Biochemist: The target is a bacterial addiction module toxin of the HicA family: MGRVGPLSSKEIELILTSKGFSLARQKGSHRVFRNNNGNIVVVPQSKSIPPGTIASIIRQSNLPRSLFESPQP

The starting design is an 88-residue minibinder: SEAEREERKARGYATLNKLKQAAFAFEEAAKRKGKLTPRVERIVDQAFDKAIKFLDQIDNDDTPQADLDRTANEAIALLEQLRRLVGN

The two are predicted to dock like this:
């Protein structure tokens, strides 16, 4: 199983946009993304988002965990 | 148990998705109907603030169910205000 995070919010947002999410709303230090399926993801703005928060983002996005993992050696 | 924690999170995320979708839908309807007044904007912002709080509570395994229920009910009350001000 590959390692998840930490990742920056910029890196997470690049993954989301590559998979059809777009920015729908900004709320202070949070950005809210949506895709065409109605999935909605709240991303805190940070240079280092811990793995637990990334797990929450994965759940909200309904995207595969592997998109957020390092490759295994 | 791990299964109970995962079931609670699954129910929480389903509720969260409904709250987020409703808030966006009312904002879109308000724009379409010319009803995006400062009052409606503030209530939409408040609904999203409660949704973000609810998300943080779901992700904290120690949050009492009563706190989850309270936050969800607060978000629902804000959405009911939006329904009255904007319509469906």
């Amino acid at each position: 199983m590959g390692r998840v995070g930490p990742l920056s919010s910029k890196e997470i947002e690049l993954i989301l946009t590559s998979k059809g999410f777009s920015l729908a709303r900004q709320k202070g230090s949070h950005r809210v993304f949506r895709n065409n399926n109605g999935n909605i993801v709240v991303v805190p703005q940070s240079k280092s988002i811990p793995p637990g928060t990334i797990a929450s983002i994965i759940r909200q996005s309904n995207l595969p965990r592997s998109l957020f993992e390092s490759p295994q050696p | 148990s791990e299964a109970e924690r995962e079931e609670r999170k699954a129910r929480g995320y389903a509720t969260l998705n409904k709250l987020k979708q409703a808030a966006f839908a009312f904002e879109e309807a308000a724009k379409r109907k010319g009803k995006l007044t400062p009052r409606v904007e503030r209530i939409v912002d408040q609904a999203f603030d409660k949704a973000i709080k609810f998300l943080d509570q779901i992700d904290n395994d120690d949050t009492p169910q009563a706190d989850l229920d309270r936050t969800a009910n607060e978000a629902i009350a804000l959405l009911e205000q939006l329904r009255r001000l904007v319509g469906n």

Where do they meet?

Structural biologist: The binder's first two helices lie across the target's strands, around Arg25, Lys27, His30, Val32, Arg34 and Ile40, and reach a target helix bearing Ser56, Arg59 and Gln60. The site mixes positive charges with nonpolar patches. Nothing here is measured: the structures and all effects on binding are model predictions.

Biochemist: With the starting design as the reference, what happens on swapping the binder's Ala14 to Lys and Val44 to Ile?

Structural biologist: Ala14 has no stable contact, and Val44 only grazes the target's Arg25. Predicted binding is about the same. Lys14 finds no partner and Ile44 still just grazes Arg25, so the interface hardly changes. Neither swap is kept.

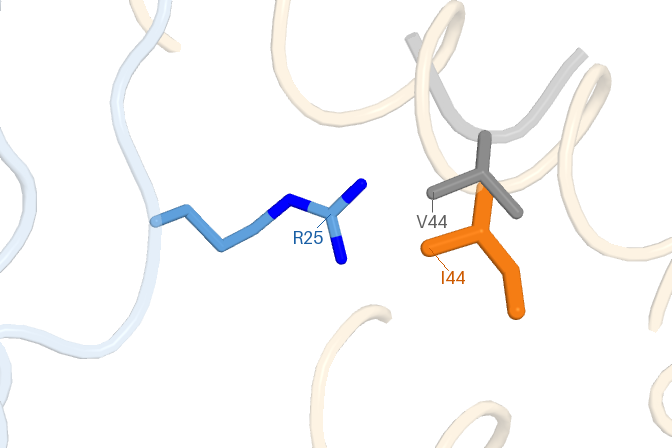
Binder Val44 to Ile beside target Arg25, with the old side chain gray, the new one orange and target residues blue. Each close-up shows one of several predicted models, with close polar atoms joined by dashes; a bond that most other predictions lack is treated as absent in the text.

Biochemist: What about Glu41 to Ala, Asp49 to Gly and Asp59 to Asn?

Structural biologist: Glu41 has no steady partner, Asp49 forms a salt bridge with target Lys27, and Asp59 hydrogen-bonds to target Ser56. The mutant comes out ahead in the prediction and becomes the reference. Asn59 keeps the hydrogen bond, while Gly49 loses the bridge and Ala41 stays out of contact. That bridge seems dispensable, but the contacts don't explain the gain.

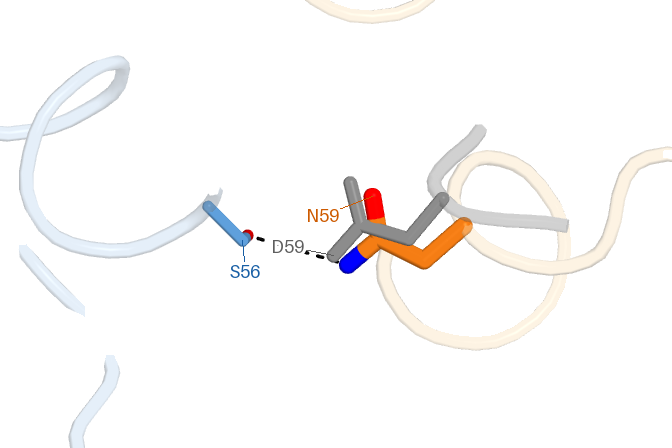
Binder Asp59 to Asn, with target Ser56.

Biochemist: And Lys20 to Leu with Glu27 to Asp, both in helix 1?

Structural biologist: Lys20 rests on target Ile40 and hydrogen-bonds to its backbone and to target Gln60. Glu27 pairs with target Arg25. Predicted binding is much stronger, so both swaps join the reference. Leu20 keeps only the packing on Ile40, and Asp27 retains the salt bridge. Leucine may suit this nonpolar spot better than a charge that is costly to bury, though the shorter acid could also contribute.

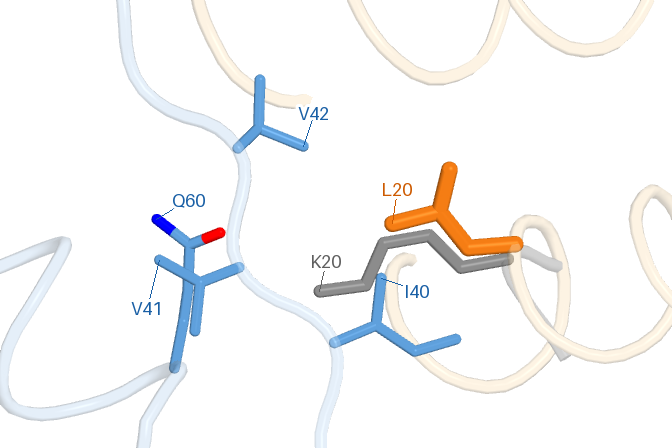
Binder Lys20 to Leu, with target Ile40, Val41, Val42 and Gln60.

Biochemist: How does Tyr13 to Trp fare with Asp45 to Lys?

Structural biologist: Tyr13 hydrogen-bonds to target Ser56 and lies against Ser56, Arg59 and Gln60. Asp45 bridges the target's Arg25 and Lys27. This mutant is predicted to bind far worse. Trp13 loses the hydrogen bond and the Gln60 contact, and Lys45 loses the bridges. A positive charge is probably unwelcome beside those basic residues, but either swap could be costly.

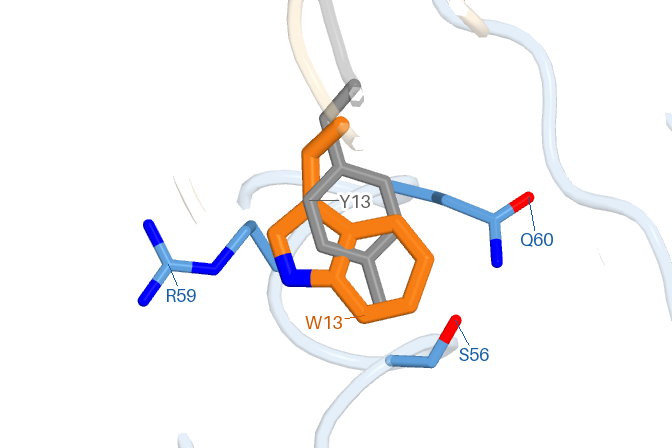
Binder Tyr13 to Trp, with target Ser56, Arg59 and Gln60.

Biochemist: Suppose we change Glu6 to Leu and Phe24 to Tyr.

Structural biologist: Glu6 pairs with target Arg59, and Phe24 nestles among the target's Ala24, Arg25, Val32, Arg34 and Ile40. The pair is expected to hurt. Leu6 cannot form the salt bridge, Tyr24 holds only Ala24 and Arg34, and binder Glu28 loses its bridge to Arg34. The added hydroxyl may fit poorly in a largely nonpolar pocket.

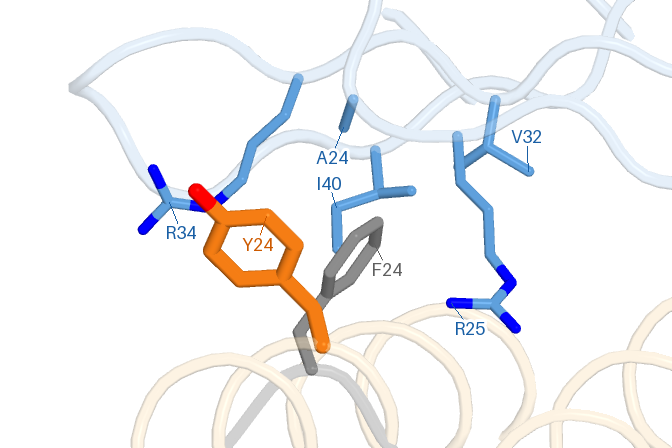
Binder Phe24 to Tyr, with target Ala24, Arg25, Val32, Arg34 and Ile40.

Biochemist: What of Tyr13 to Leu, Asp45 to Glu and Ile52 to Arg?

Structural biologist: Tyr13 bonds to target Ser56, Asp45 bridges target Arg25 and Lys27, and Ile52 leans on target Lys27 and His30. The mutant falls far behind in the prediction. Leu13 preserves the packing without the hydrogen bond, and Glu45 bridges only Arg25. Arg52 keeps its contacts but puts a positive charge near Lys27. Precise polar pairing may matter as much as filling space.

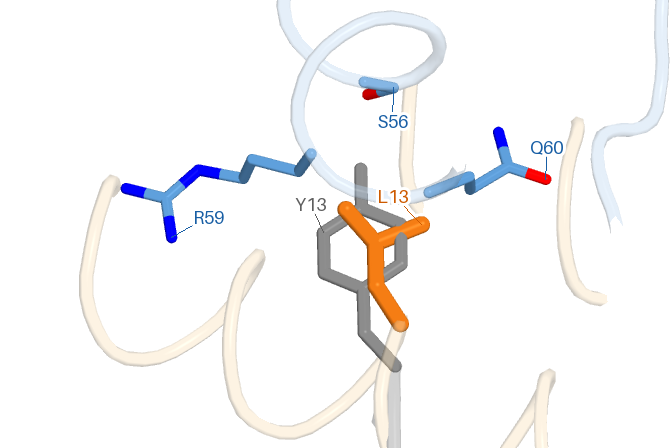
Binder Tyr13 to Leu, with target Ser56, Arg59 and Gln60.

Biochemist: Take Tyr13 to Ile, Asn17 to Pro and Gln21 to Val.

Structural biologist: Tyr13 spans the target helix, Asn17 brushes target Gly38 and Ile40, and Gln21 bonds to Gly38's backbone while resting on Ile40. Predicted binding is much weaker. Ile13 touches only target Arg59, Pro17 has no steady contact, and Val21 scarcely reaches Ile40. Beyond the lost hydrogen bonds, proline probably disturbs helix 1.

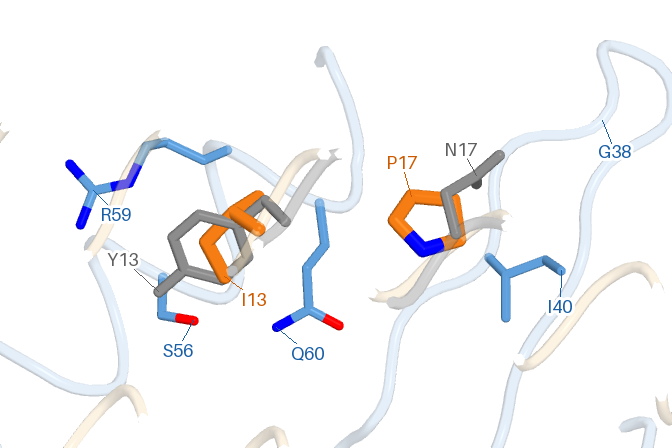
Binder Tyr13 to Ile and Asn17 to Pro, with target Gly38, Ile40, Ser56, Arg59 and Gln60.

Biochemist: And Gln21 to Lys, Asp45 to Asn and Phe48 to Gln?

Structural biologist: Gln21 bonds to target Gly38, Asp45 pairs with target Arg25 and Lys27, and Phe48 lies on Arg25. These swaps are expected to hurt badly. Lys21 loses its bond, Asn45 and Gln48 offer hydrogen bonds instead of salt bridges and packing, and binder Asp27 loses Arg25. Neutral amides seem poor substitutes for charge and a ring here.

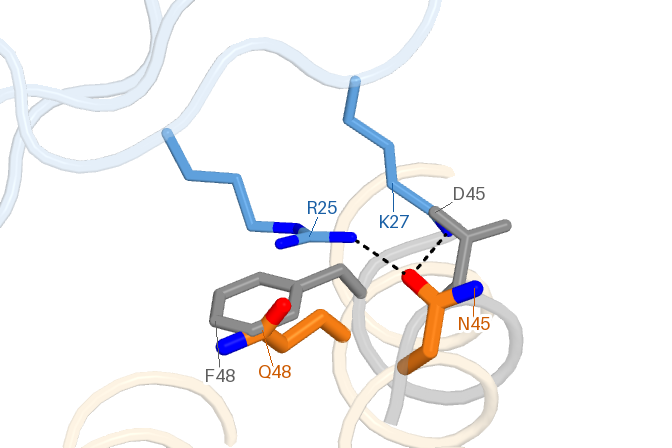
Binder Asp45 to Asn and Phe48 to Gln, with target Arg25 and Lys27.

Biochemist: What follows from Asn17 to Phe, Ile52 to Asn and Asn59 to Gln?

Structural biologist: Asn17 skims target Gly38 and Ile40, Ile52 sits against target Lys27 and His30, and Asn59 bonds to target Ser56. The mutant is predicted to bind far worse. Its placement is too uncertain to read contacts from. Losing isoleucine's nonpolar surface is one possible cause.

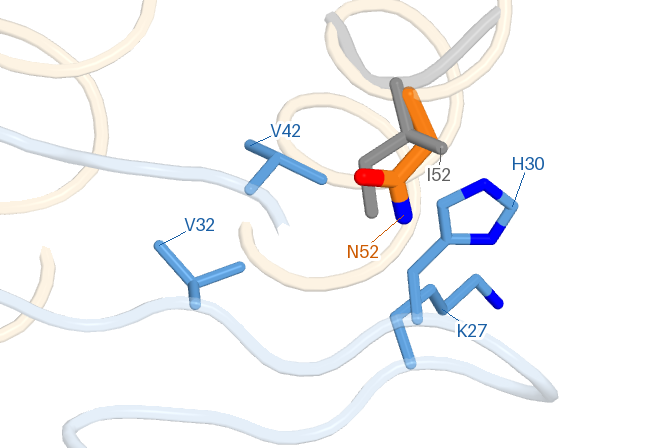
Binder Ile52 to Asn, overlaid on the reference pose, with target Lys27, His30, Val32 and Val42.

Biochemist: How about Lys9 to Arg and Asp45 to His?

Structural biologist: Lys9 only brushes target Arg59, whereas Asp45 bridges target Arg25 and Lys27. This one comes out behind in the prediction. Arg9 has no stable partner, and His45 merely rests on Lys27. Losing the negative charge is the likelier cause.

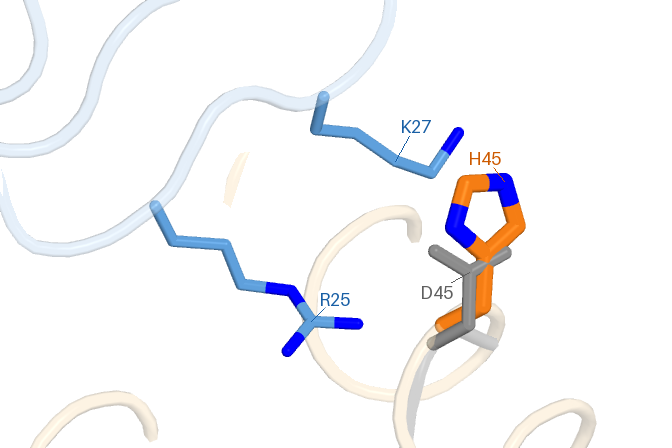
Binder Asp45 to His, with target Arg25 and Lys27.

Biochemist: Consider Gln21 to Arg, Phe48 to Gln and Asn59 to Gly.

Structural biologist: Gln21 contacts target Gly38 and Ile40, Phe48 covers target Arg25, and Asn59 bonds to target Ser56. Predicted binding is far weaker. Arg21 keeps the backbone bond but leaves Ile40, and Gly59 loses Ser56. Gln48 both touches and hydrogen-bonds to Arg25, yet may not match a flat ring against arginine.

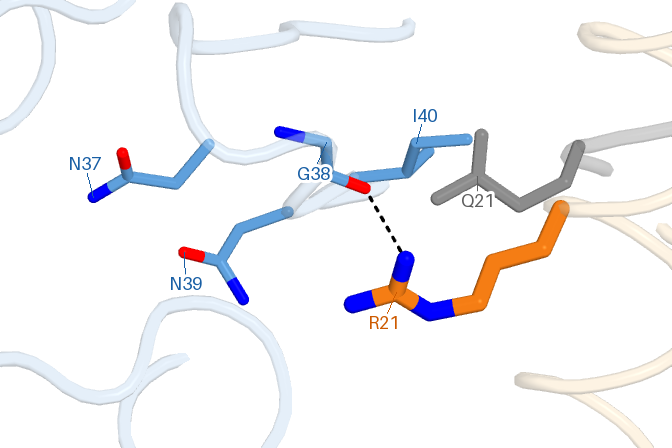
Binder Gln21 to Arg, with target Asn37, Gly38, Asn39 and Ile40.

Biochemist: And Phe48 to Leu with Ile52 to Pro?

Structural biologist: These helix 2 neighbours cover the target's strands, Phe48 at Arg25 and Ile52 at Lys27 and His30. The prediction puts the mutant far behind. Leu48 still meets Arg25, but Pro52 keeps only His30. Proline lacks the backbone hydrogen a helix needs, so it may distort this stretch.

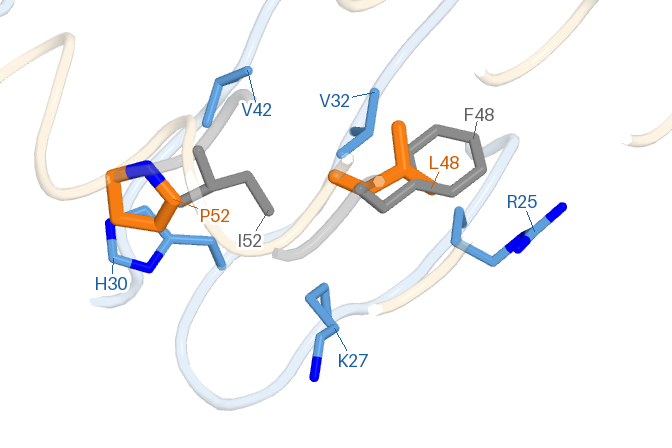
Binder Ile52 to Pro and Phe48 to Leu, with target Arg25, Lys27, His30, Val32 and Val42.

Biochemist: What do Asn17 to Met and Asn59 to His do?

Structural biologist: Asn17 lightly touches target Gly38 and Ile40, and Asn59 bonds to target Ser56. The mutant is predicted to bind worse. Met17 gains packing on Ile40 and His59 keeps the bond, but binder Gln21 loses Gly38, and binder Tyr13 and Leu55 lose target Gln60. The larger side chains may displace their neighbours.

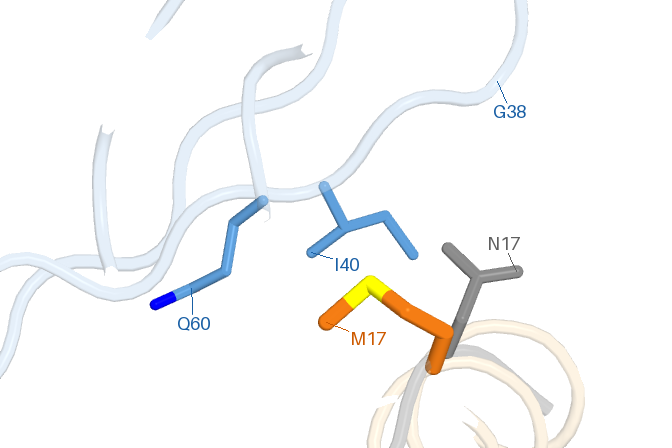
Binder Asn17 to Met, with target Gly38, Ile40 and Gln60.

Biochemist: What about Leu16 to Tyr, Asn17 to Phe and Glu28 to Ile?

Structural biologist: Leu16 rests on target Gln60, Asn17 skims target Gly38 and Ile40, and Glu28 pairs with target Arg34. Together the swaps are expected to hurt considerably. Both new rings contact Gln60, Tyr16 with a hydrogen bond, while binder Tyr13 loses it. Ile28 gives up the salt bridge. That loss, crowding around Gln60, or both could be responsible.

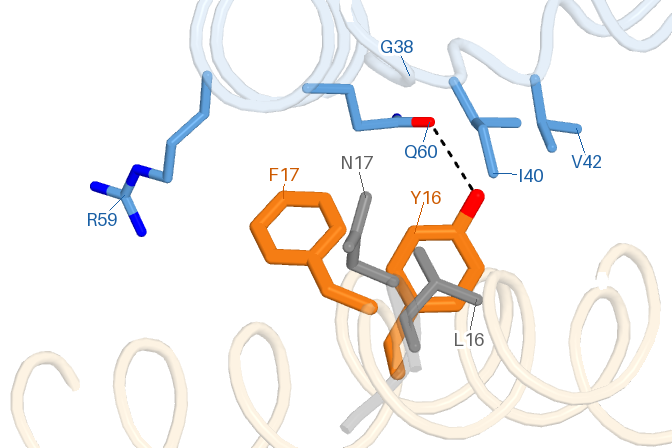
Binder Asn17 to Phe and Leu16 to Tyr, with target Gly38, Ile40, Val42, Arg59 and Gln60.

Biochemist: And Lys9 to Gln with Asn59 to Ser?

Structural biologist: Lys9 grazes target Arg59, and Asn59 bonds to target Ser56. Predicted binding is essentially unchanged, and the reference stands. Gln9 and Ser59 make only glancing contact with those same partners, which suggests this hydrogen bond is not essential.

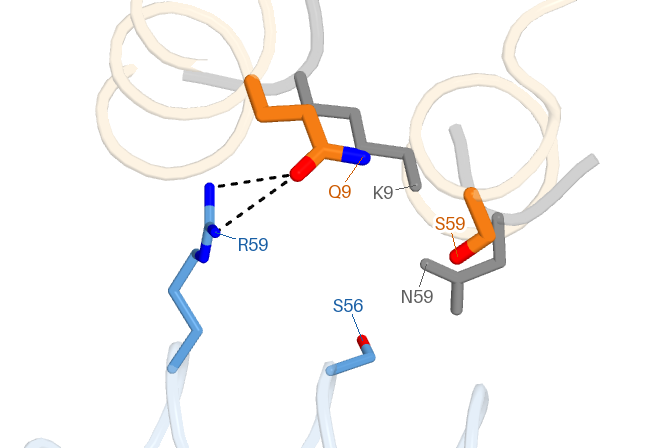
Binder Lys9 to Gln and Asn59 to Ser, with target Ser56 and Arg59.

Biochemist: What happens with Phe24 to His and Ile52 to Ser?

Structural biologist: Phe24 fills the pocket by target Val32 and Ile40, and Ile52 lies on target Lys27 and His30. The mutant comes out far behind in the prediction, with no reliable binding arrangement. Making both side chains polar probably removes too much hydrophobic packing.

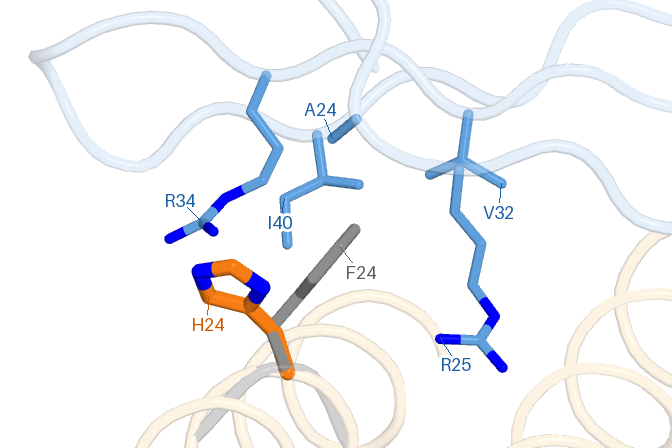
Binder Phe24 to His, overlaid on the reference pose, with target Ala24, Arg25, Val32, Arg34 and Ile40.

Biochemist: How do Glu6 to Asp, Tyr13 to Ala and Leu20 to Ile fare?

Structural biologist: Glu6 pairs with target Arg59, Tyr13 grips the target helix, and Leu20 sits on target Ile40. Predicted binding is much weaker. Ile20 keeps its contact, but Asp6 seems too short for the bridge, and Ala13 touches only Arg59. Every replacement for Tyr13 so far loses the bond to target Ser56, suggesting that ring and hydroxyl work together, though none comes alone.

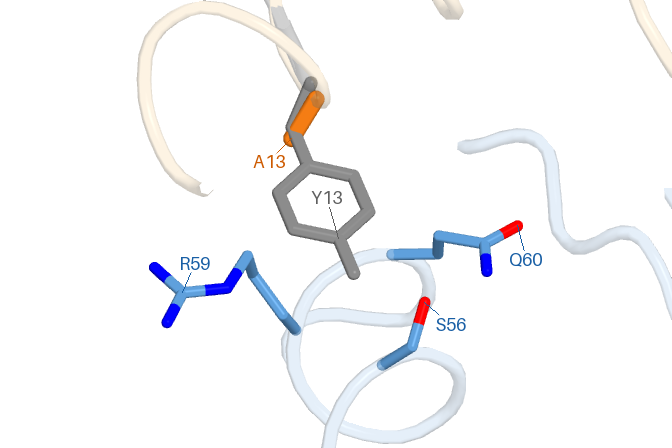
Binder Tyr13 to Ala, with target Ser56, Arg59 and Gln60.

Biochemist: And Val44 to Lys with Asn59 to Gln?

Structural biologist: Val44 sits at the edge of target Arg25, and Asn59 bonds to target Ser56. This mutant is predicted to bind far worse. Gln59 keeps the bond, but Lys44 brings a like charge close to Arg25. Binder Asp27 loses its bridge there, and binder Tyr13 and Leu55 lose target Gln60. Repulsion is plausible, since neutral isoleucine at 44 appears tolerated.

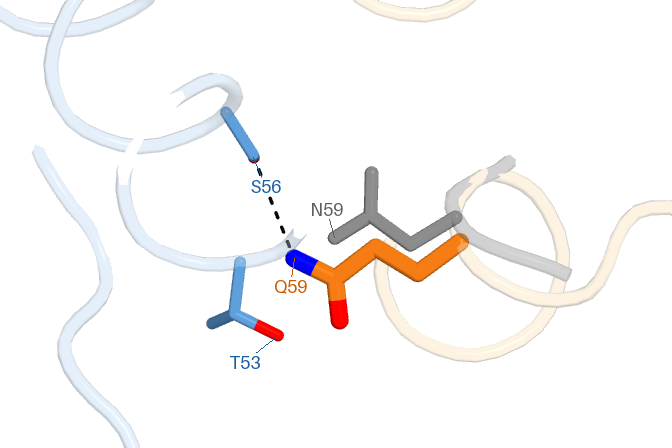
Binder Asn59 to Gln, with target Thr53 and Ser56.

Biochemist: What about Asp56 to Gly and Glu74 to Gln?

Structural biologist: Asp56 just brushes target His30, and Glu74, in helix 3, has no steady target contact. The swaps are expected to help, and the mutant becomes the reference. Neither new residue holds a contact with the target, so the contacts leave the gain unexplained.

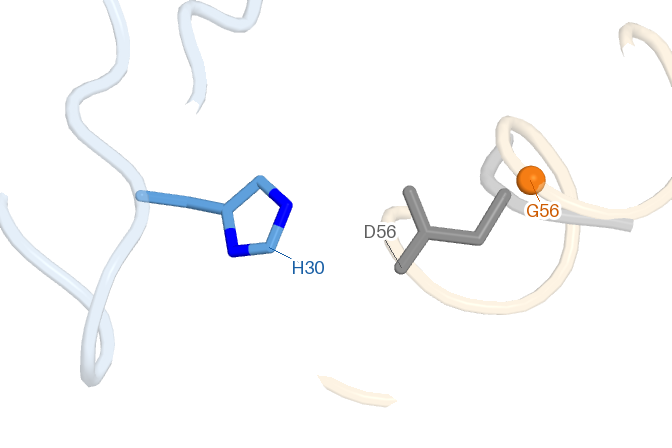
Binder Asp56 to Gly, with target His30.

Biochemist: Which design is best overall?

Structural biologist: That last mutant: SEAEREERKARGYATLNKLLQAAFAFDEAAKRKGKLTPRVARIVDQAFGKAIKFLGQINNDDTPQADLDRTANQAIALLEQLRRLVGN

It carries Leu20, Asp27, Ala41, Gly49, Gly56, Asn59 and Gln74. Its predicted binding is much stronger than the starting design's, and its interface is modelled with confidence.

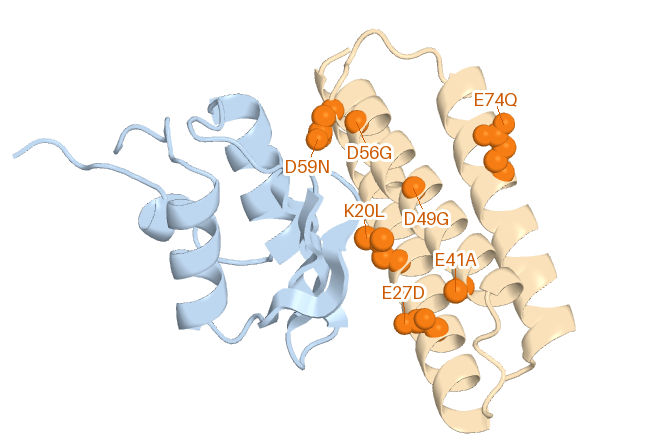
The final complex, with the target pale blue, the binder pale orange and side chains that differ from the start as orange spheres.

Biochemist: So what does this target want from a binder?

Structural biologist: The predictions favor nonpolar packing flanked by well-placed acids, although the swaps come in groups and individual roles are inferred. On the target's strands, they favor binder Leu20 on Ile40, Phe24 in the pocket by Val32, Phe48 on Arg25, and Ile52 against Lys27 and His30. Binder Gln21 supplies a hydrogen bond to the backbone of target Gly38.

Against the target's helix, they favor binder Tyr13, whose ring packs while it hydrogen-bonds to Ser56, with binder Leu16 and Leu55 resting on Gln60. A small polar residue, Asn or Ser, suits binder position 59.

The acids belong where they reach the target's basic residues: binder Glu6 to Arg59, Asp27 to Arg25, Glu28 to Arg34, and Asp45 to both Arg25 and Lys27. Those at binder positions 41, 49, 56 and 74 appear dispensable. The predictions argue against positive charges near target Arg25 and Lys27, polar replacements at binder positions 24, 48 and 52, bulky residues at 17, and proline within either contacting helix.